Researcher: The target is a cupin type-2 domain-containing protein from Cytophagales.

Target sequence: MHTNNTLPRRFYNPVQKDYVTFLETSGESGGKRTHGLLEVAPGGQVNPHYHNTFSETFIVRSGTLRLQLGHSKLVLRAGEKAIVPTNTRHAWSNISKETLVCDVILEPGNRGFEKALQAGYGLATDGLMRPNGMPKSIWHLALLVELSETKIAGGISLMNGLFGLMAKIARKLGKHKDLEKYYQLY

Starting minibinder: SETVEEYVEMDGNVATITQITTTTDDDGVETKTIIVVVTLPDGDWKMKIYHIDADGNVEVIEI

Folding the sequences together gives this model.
């Protein structure tokens, strides 16, 4: 697979306090995987969620990853890895004072997830995210959840069906077009 | 068992979206969760979640 150095592959999220670099996209791997490198500042985290269409493998290069995996709490250090199967609730954080560097590999690859990361990071960079990591626009929230094939976990998980309805409305209102400028790798 | 009802009301650029989830246990006891999302003219939004227990007591969470 060729990689074009003129396309941006590294994106910053000031709300999550991390960078993602796309080392290999789903298109580049023929659908087999999506491979990102995360660089997470202290305090960077994501909310609990799960995916029903792909697994995620975390491989720590340096620093410390706290991973909630189902009911288990894992702490991974350099050279260690964990696999998050499909339909498995998870969240991760960097609770240390050092930068976390880790690989995240999706199997199979997922173009929607790649788009959702670019748009989510773009919205955050443009000041269009709430501090809690949700977009200021409910329509953008629903579109990103649908696009990334993400299900919300925890006490508000009943909202997953509602997000589907809201994404349909968002598309009818043309709100999906607000996100198109962020899809730099396509 | 669980049933889900969803409603959308549009009034100009304000949308009100309502989801009602009714959960019935093996004894026929019902609880409800009602989620209401309102979009605002300035592009922001509000969400209220109503949890209604079997005795009819209501807990409200705002987001």
């Amino acid at each position: 697979m060729h990689t074009n150095n003129t396309l941006p592959r590294r994106f910053y999220n000031p709300v999550q306090k991390d960078y993602v670099t796309f080392l290999e996209t789903s298109g580049e791997s023929g659908g087999k995987r999506t491979h990102g490198l995360l660089e997470v500042a202290p305090g960077g985290q994501v909310n609990p969620h799960y995916h029903n269409t792909f697994s995620e493998t975390f491989i720590v290069r340096s620093g410390t990853l706290r991973l909630q995996l189902g009911h288990s709490k894992l702490v991974l250090r350099a050279g260690e890895k964990a696999i998050v199967p499909t339909n498995t609730r998870h969240a991760w954080s960097n609770i240390s004072k050092e930068t976390l560097v880790c690989d995240v590999i999706l199997e199979p690859g997922n173009r929607g997830f790649e788009k959702a990361l670019q748009a989510g990071y773009g919205l955050a960079t443009d000041g269009l995210m709430r501090p809690n990591g949700m977009p200021k626009s409910i329509w953008h929230l629903a579109l990103l959840v649908e696009l990334s094939e993400t299900k919300i976990a925890g006490g508000i998980s009943l909202m997953n069906g509602l997000f589907g309805l809201m994404a349909k409305i968002a598309r009818k209102l043309g709100k999906h077009k607000d996100l198109e400028k962020y899809y730099q790798l396509y | 068992s669980e049933t889900v009802e969803e409603y959308v009301e549009m009034d100009g650029n304000v949308a009100t979206i309502t989801q009602i989830t009714t959960t019935t246990d093996d004894d026929g006891v019902e609880t409800k969760t009602i989620i209401v999302v309102v979009t605002l003219p300035d592009g922001d939004w509000k969400m209220k979640i109503y949890h209604i227990d079997a005795d009819g007591n209501v807990e409200v969470i705002e987001i």

Modeller: All structures and binding effects here are model predictions, so experiments might show something different.

Researcher: The first step is E6K+G43E. What happens?

Modeller: The pair is predicted to improve binding and becomes the parent. The start has no reliable placement on the target. Now Lys6, on the binder's first strand, hydrogen-bonds to the target's Gly161 backbone and lies against Leu162 and Leu165. Loop residue Glu43 forms a salt bridge with target Lys175, hydrogen-bonds to Ser137, touches Trp139 and pairs backbones with Ile138. Either mutation could be responsible.

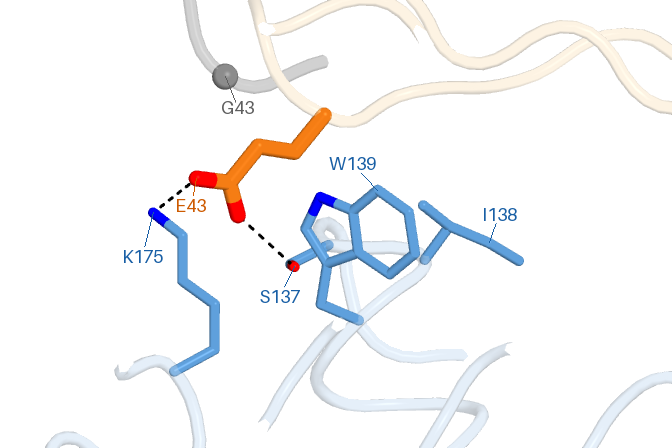
G43E beside target Ser137, Ile138, Trp139 and Lys175, with the old side chain gray, the new one orange and target residues blue. These views use one predicted model apiece and draw its polar contacts as dashes; the description keeps to bonds found in a majority of the models.

Researcher: What about W45N, on the fourth strand?

Modeller: It scores far below the parent, which stays. Binder Trp45 rests against the target's Ile138 and Met159, and with asparagine no convincing complex emerges. A small polar amide probably cannot replace a broad ring on that hydrophobic surface.

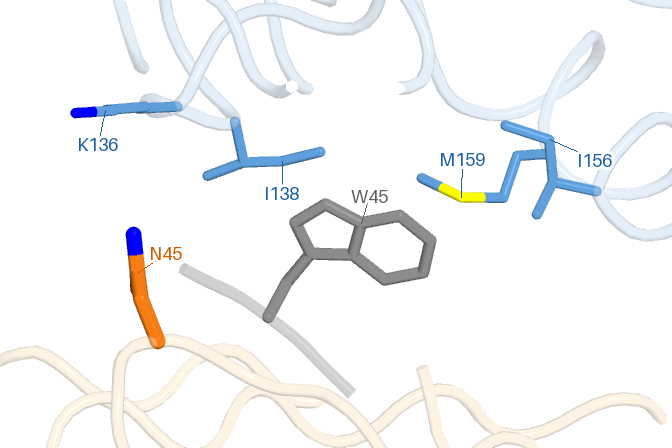
W45N with target Lys136, Ile138, Ile156 and Met159.

Researcher: And T33F+E43T+D44Q?

Modeller: Predicted affinity is much lower, so these are dropped. The binding arrangement becomes uncertain. In the parent, third-strand Thr33 only grazes target Leu158, while Glu43 and fourth-strand Asp44 form salt bridges with target Lys175 and Arg130. Removing both negative charges may matter, though the bulky phenylalanine could also contribute.

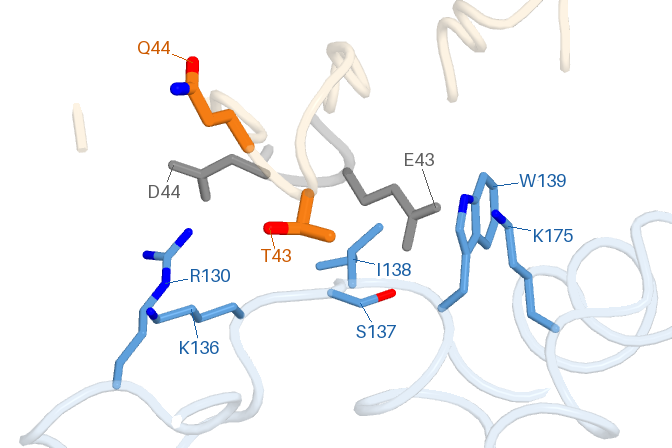
E43T+D44Q with target Arg130, Ser137, Trp139 and Lys175.

Researcher: How does E43D+W45Y+I63Q compare?

Modeller: It is computed to be unfavorable, and the parent stands. Binder Asp43 keeps the salt bridge to target Lys175 but loses the Ser137 hydrogen bond. Tyr45 touches target Ile138 without reaching Met159, and terminal Gln63 gives up isoleucine's faint contact with target Gly155 and Ile156. Binder Thr39 also leaves Ile138. Shorter reach at 43 and 45 plausibly loosens the fit.

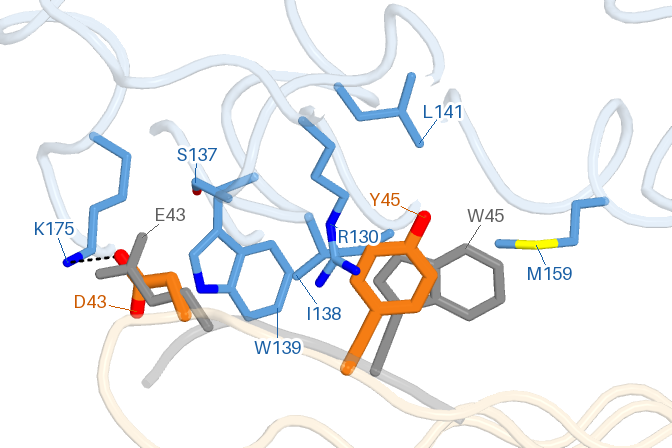
E43D+W45Y with target Ser137, Ile138, Met159 and Lys175.

Researcher: Next is I17E+D44W.

Modeller: This is predicted to impair binding severely, leaving no dependable docking, and is discarded. Second-strand Ile17 sits against target Leu162 and Met166, where a charge would likely be costly to bury. Tryptophan also cannot make Asp44's salt bridge to target Arg130.

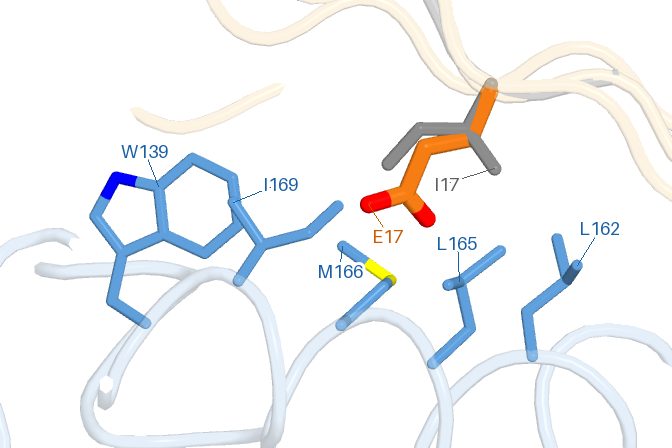
I17E with target Trp139, Leu162, Leu165 and Met166.

Researcher: What does I35L+T39S+E43W do?

Modeller: It scores above the parent and replaces it. On the third strand, Leu35 extends isoleucine's contact with target Leu158 to Met159 and Leu162, while the smaller Ser39 keeps target Trp139 but releases Ile138. Trp43 trades glutamate's polar bonds for packing against target Leu128, Lys136, Ser137 and His140. Binder Trp45 gains a hydrogen bond to the target's Pro135 backbone. Broader packing may explain the gain, though no mutation is isolated.

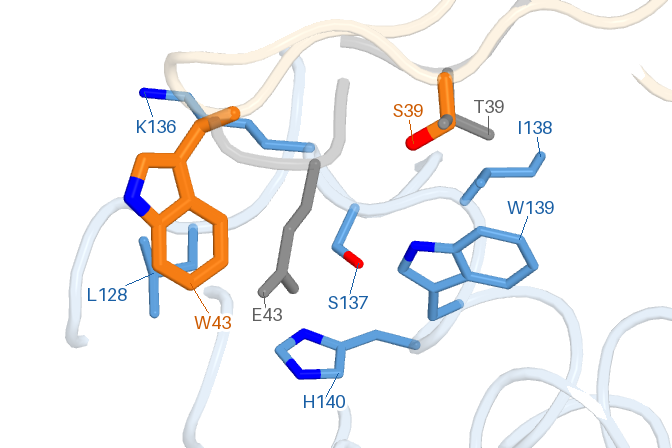
E43W+T39S with target Leu128, Lys136, Ser137, Trp139 and His140.

Researcher: Then L35I+V37H+W45F?

Modeller: The combination is computed to be strongly unfavorable, with no trustworthy placement, so the parent remains. It reverses the change at 35 and puts polar histidine where third-strand Val37 meets target Ile138 and Met159. Binder Trp45 now nestles among target Arg130, Met134, Ser137, Ile138, Leu141 and Met159. Phenylalanine is smaller and lacks the ring NH to donate to Pro135.

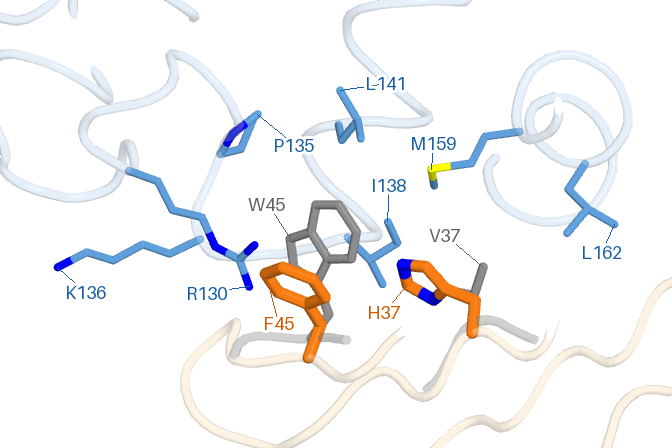
W45F+V37H with target Pro135, Ile138, Leu141 and Met159.

Researcher: How about L35I+D44V+W45M?

Modeller: Predicted affinity is again far lower, and the variant, which finds no settled position, is set aside. Ile35 was compatible with docking earlier, so I suspect the other mutations more. Valine cannot pair with target Arg130, and flexible methionine offers neither tryptophan's flat face nor its hydrogen bond donor.

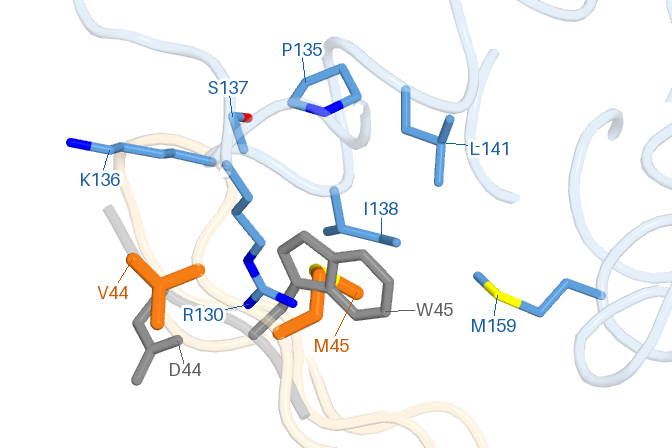
W45M+D44V with target Arg130, Pro135, Ile138 and Leu141.

Researcher: And S39W+W45V+I49F?

Modeller: That scores well below the parent and is not kept. Its orientation is unresolved. Bulkier rings may crowd the spots where Ser39 meets target Trp139 and fourth-strand Ile49 meets target Leu158, while valine would leave much of Trp45's space empty.

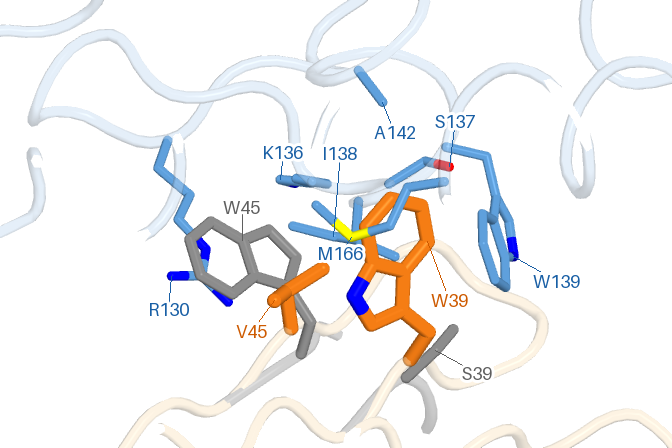
W45V+S39W with target Arg130, Ile138, Trp139 and Met166.

Researcher: What about I17M alone?

Modeller: Predicted affinity is higher, making this the new parent. Met17 retains isoleucine's contacts with target Trp139 and Met166 but loses Leu162, and binder Gln19 newly touches target Gly161. An unbranched hydrophobic chain may settle more comfortably here, but the contacts alone don't explain the gain.

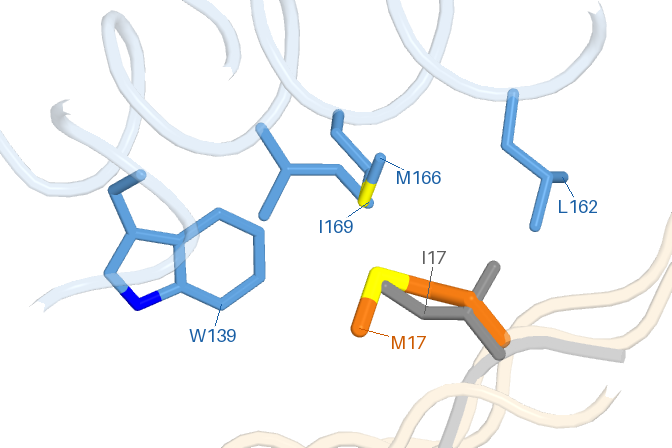
I17M with target Trp139, Leu162, Met166 and Ile169.

Researcher: Next comes M17E+Q19V+L35F.

Modeller: These are predicted to impair binding greatly, and we keep the parent. No credible complex forms. Glutamate again brings charge to a hydrophobic site. Valine cannot make second-strand Gln19's hydrogen bond to the target's Leu158 backbone, and phenylalanine may be too large where Leu35 meets target Leu158, Met159 and Leu162.

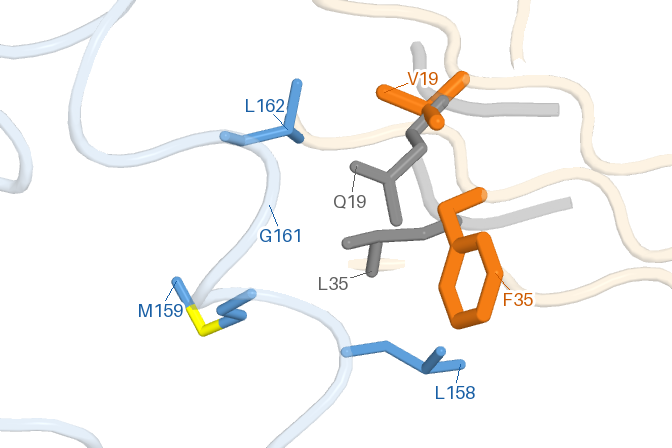
L35F+Q19V with target Leu158, Met159, Gly161 and Leu162.

Researcher: How does V8L+W45M fare?

Modeller: It scores far below the parent, cannot be placed reliably, and is dropped. First-strand Val8 touches target Ile169, and leucine keeps that hydrophobic character. Losing Trp45's extensive packing seems the likelier cause, though the effects aren't separated.

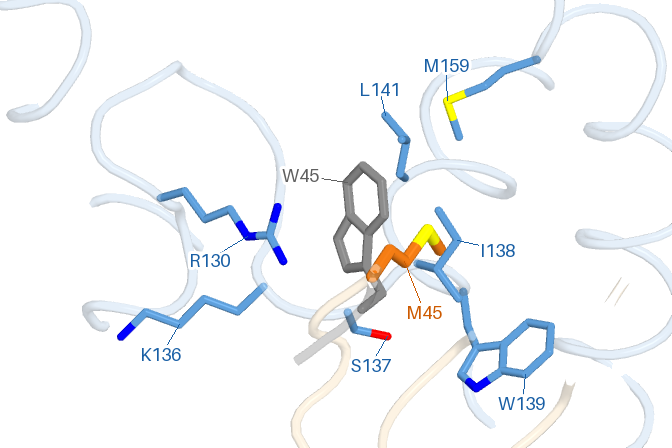
W45M with target Arg130, Ile138, Leu141 and Met159.

Researcher: And A15P+I63T?

Modeller: The pair is computed to be very unfavorable, with uncertain docking, so the parent is unchanged. Second-strand Ala15 lies against target Trp139, and proline, lacking a backbone NH, could distort that strand. Threonine also offers less hydrophobic surface where binder Ile63 meets target Ile156.

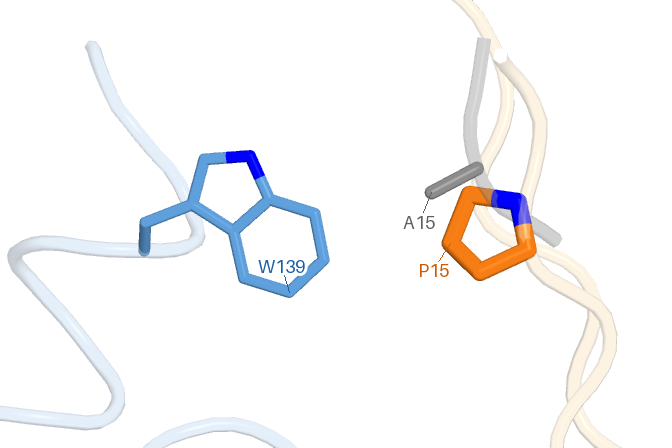
A15P with target Trp139.

Researcher: What does V37I do?

Modeller: Predicted affinity is essentially unchanged, so valine stays. In this parent Val37 touches target Ile138, whereas isoleucine also reaches Met159, Leu162 and Met166. The extra methyl group apparently fits, but the added contact brings no clear benefit.

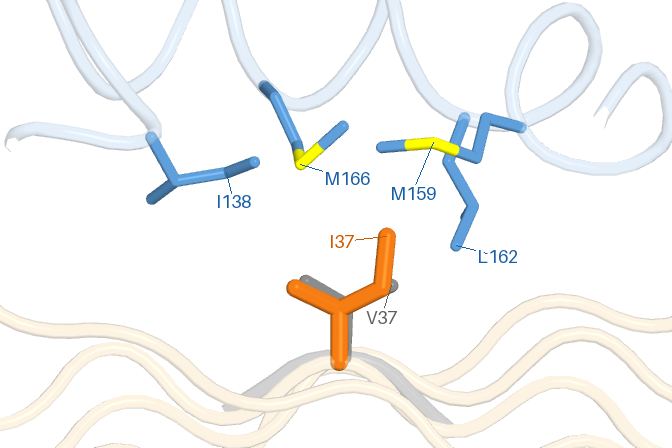
V37I with target Ile138, Met159, Leu162 and Met166.

Researcher: What about L35Y+D44Q+W45L?

Modeller: It is predicted to impair binding sharply and is not adopted. No clear binding mode remains. Tyrosine brings bulk and a hydroxyl to Leu35's hydrophobic site, glutamine removes the charge facing target Arg130, and leucine lacks Trp45's ring. Any of these could contribute.

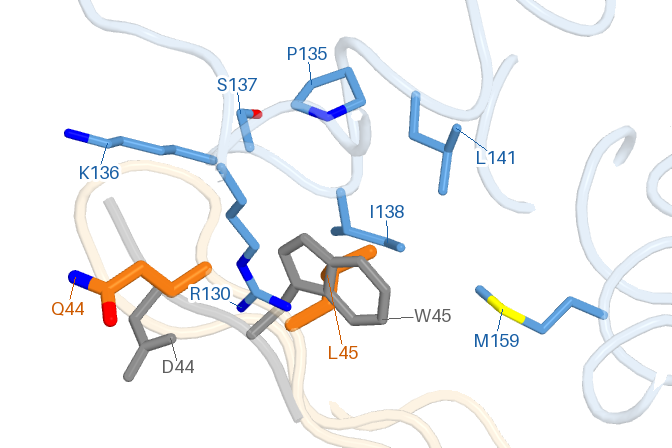
W45L+D44Q with target Arg130, Pro135, Ile138 and Met159.

Researcher: Which design is best overall?

Modeller: The one carrying E6K+I17M+I35L+T39S+G43W. It scores far above the start and has a confidently predicted interface.

Final sequence: SETVEKYVEMDGNVATMTQITTTTDDDGVETKTILVVVSLPDWDWKMKIYHIDADGNVEVIEI

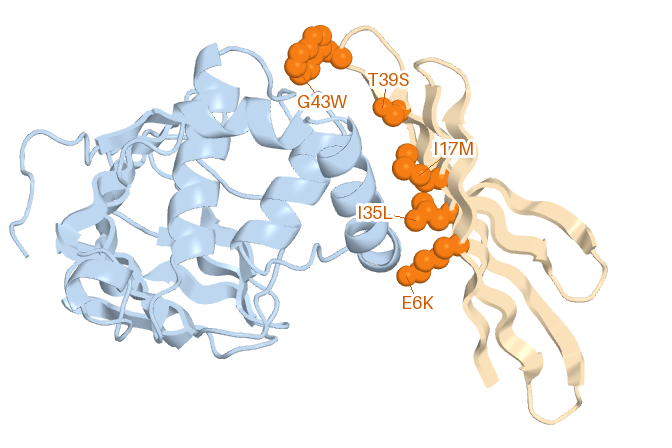
The whole final complex, with the target pale blue, the binder pale orange and side chains that differ from the start as orange spheres.

Researcher: So what does this target want from a binder?

Modeller: The predictions favor a sheet laying hydrophobic side chains against the target's helical Ile138, Trp139, Leu158, Met159, Leu162 and Met166. On the binder, Trp45 looks central: every variant replacing it scores lower, although only asparagine is examined alone. Methionine suits 17, leucine appears to suit 35, and valine or isoleucine serves at 37. Small Ala15 and Ser39 face target Trp139, while Val8, Met47, Ile49 and Ile63 extend the hydrophobic surface.

Around that core, the best design has Trp43 against target Leu128 and His140, Asp44 paired with target Arg130, and Lys6 and Gln19 hydrogen-bonding to the target's backbone. The predictions argue against shrinking Trp45 and, more tentatively because those mutations come in combinations, against charge at 17, histidine at 37, aromatic rings at 35, 39 or 49, proline at 15 and removing the charge at 44.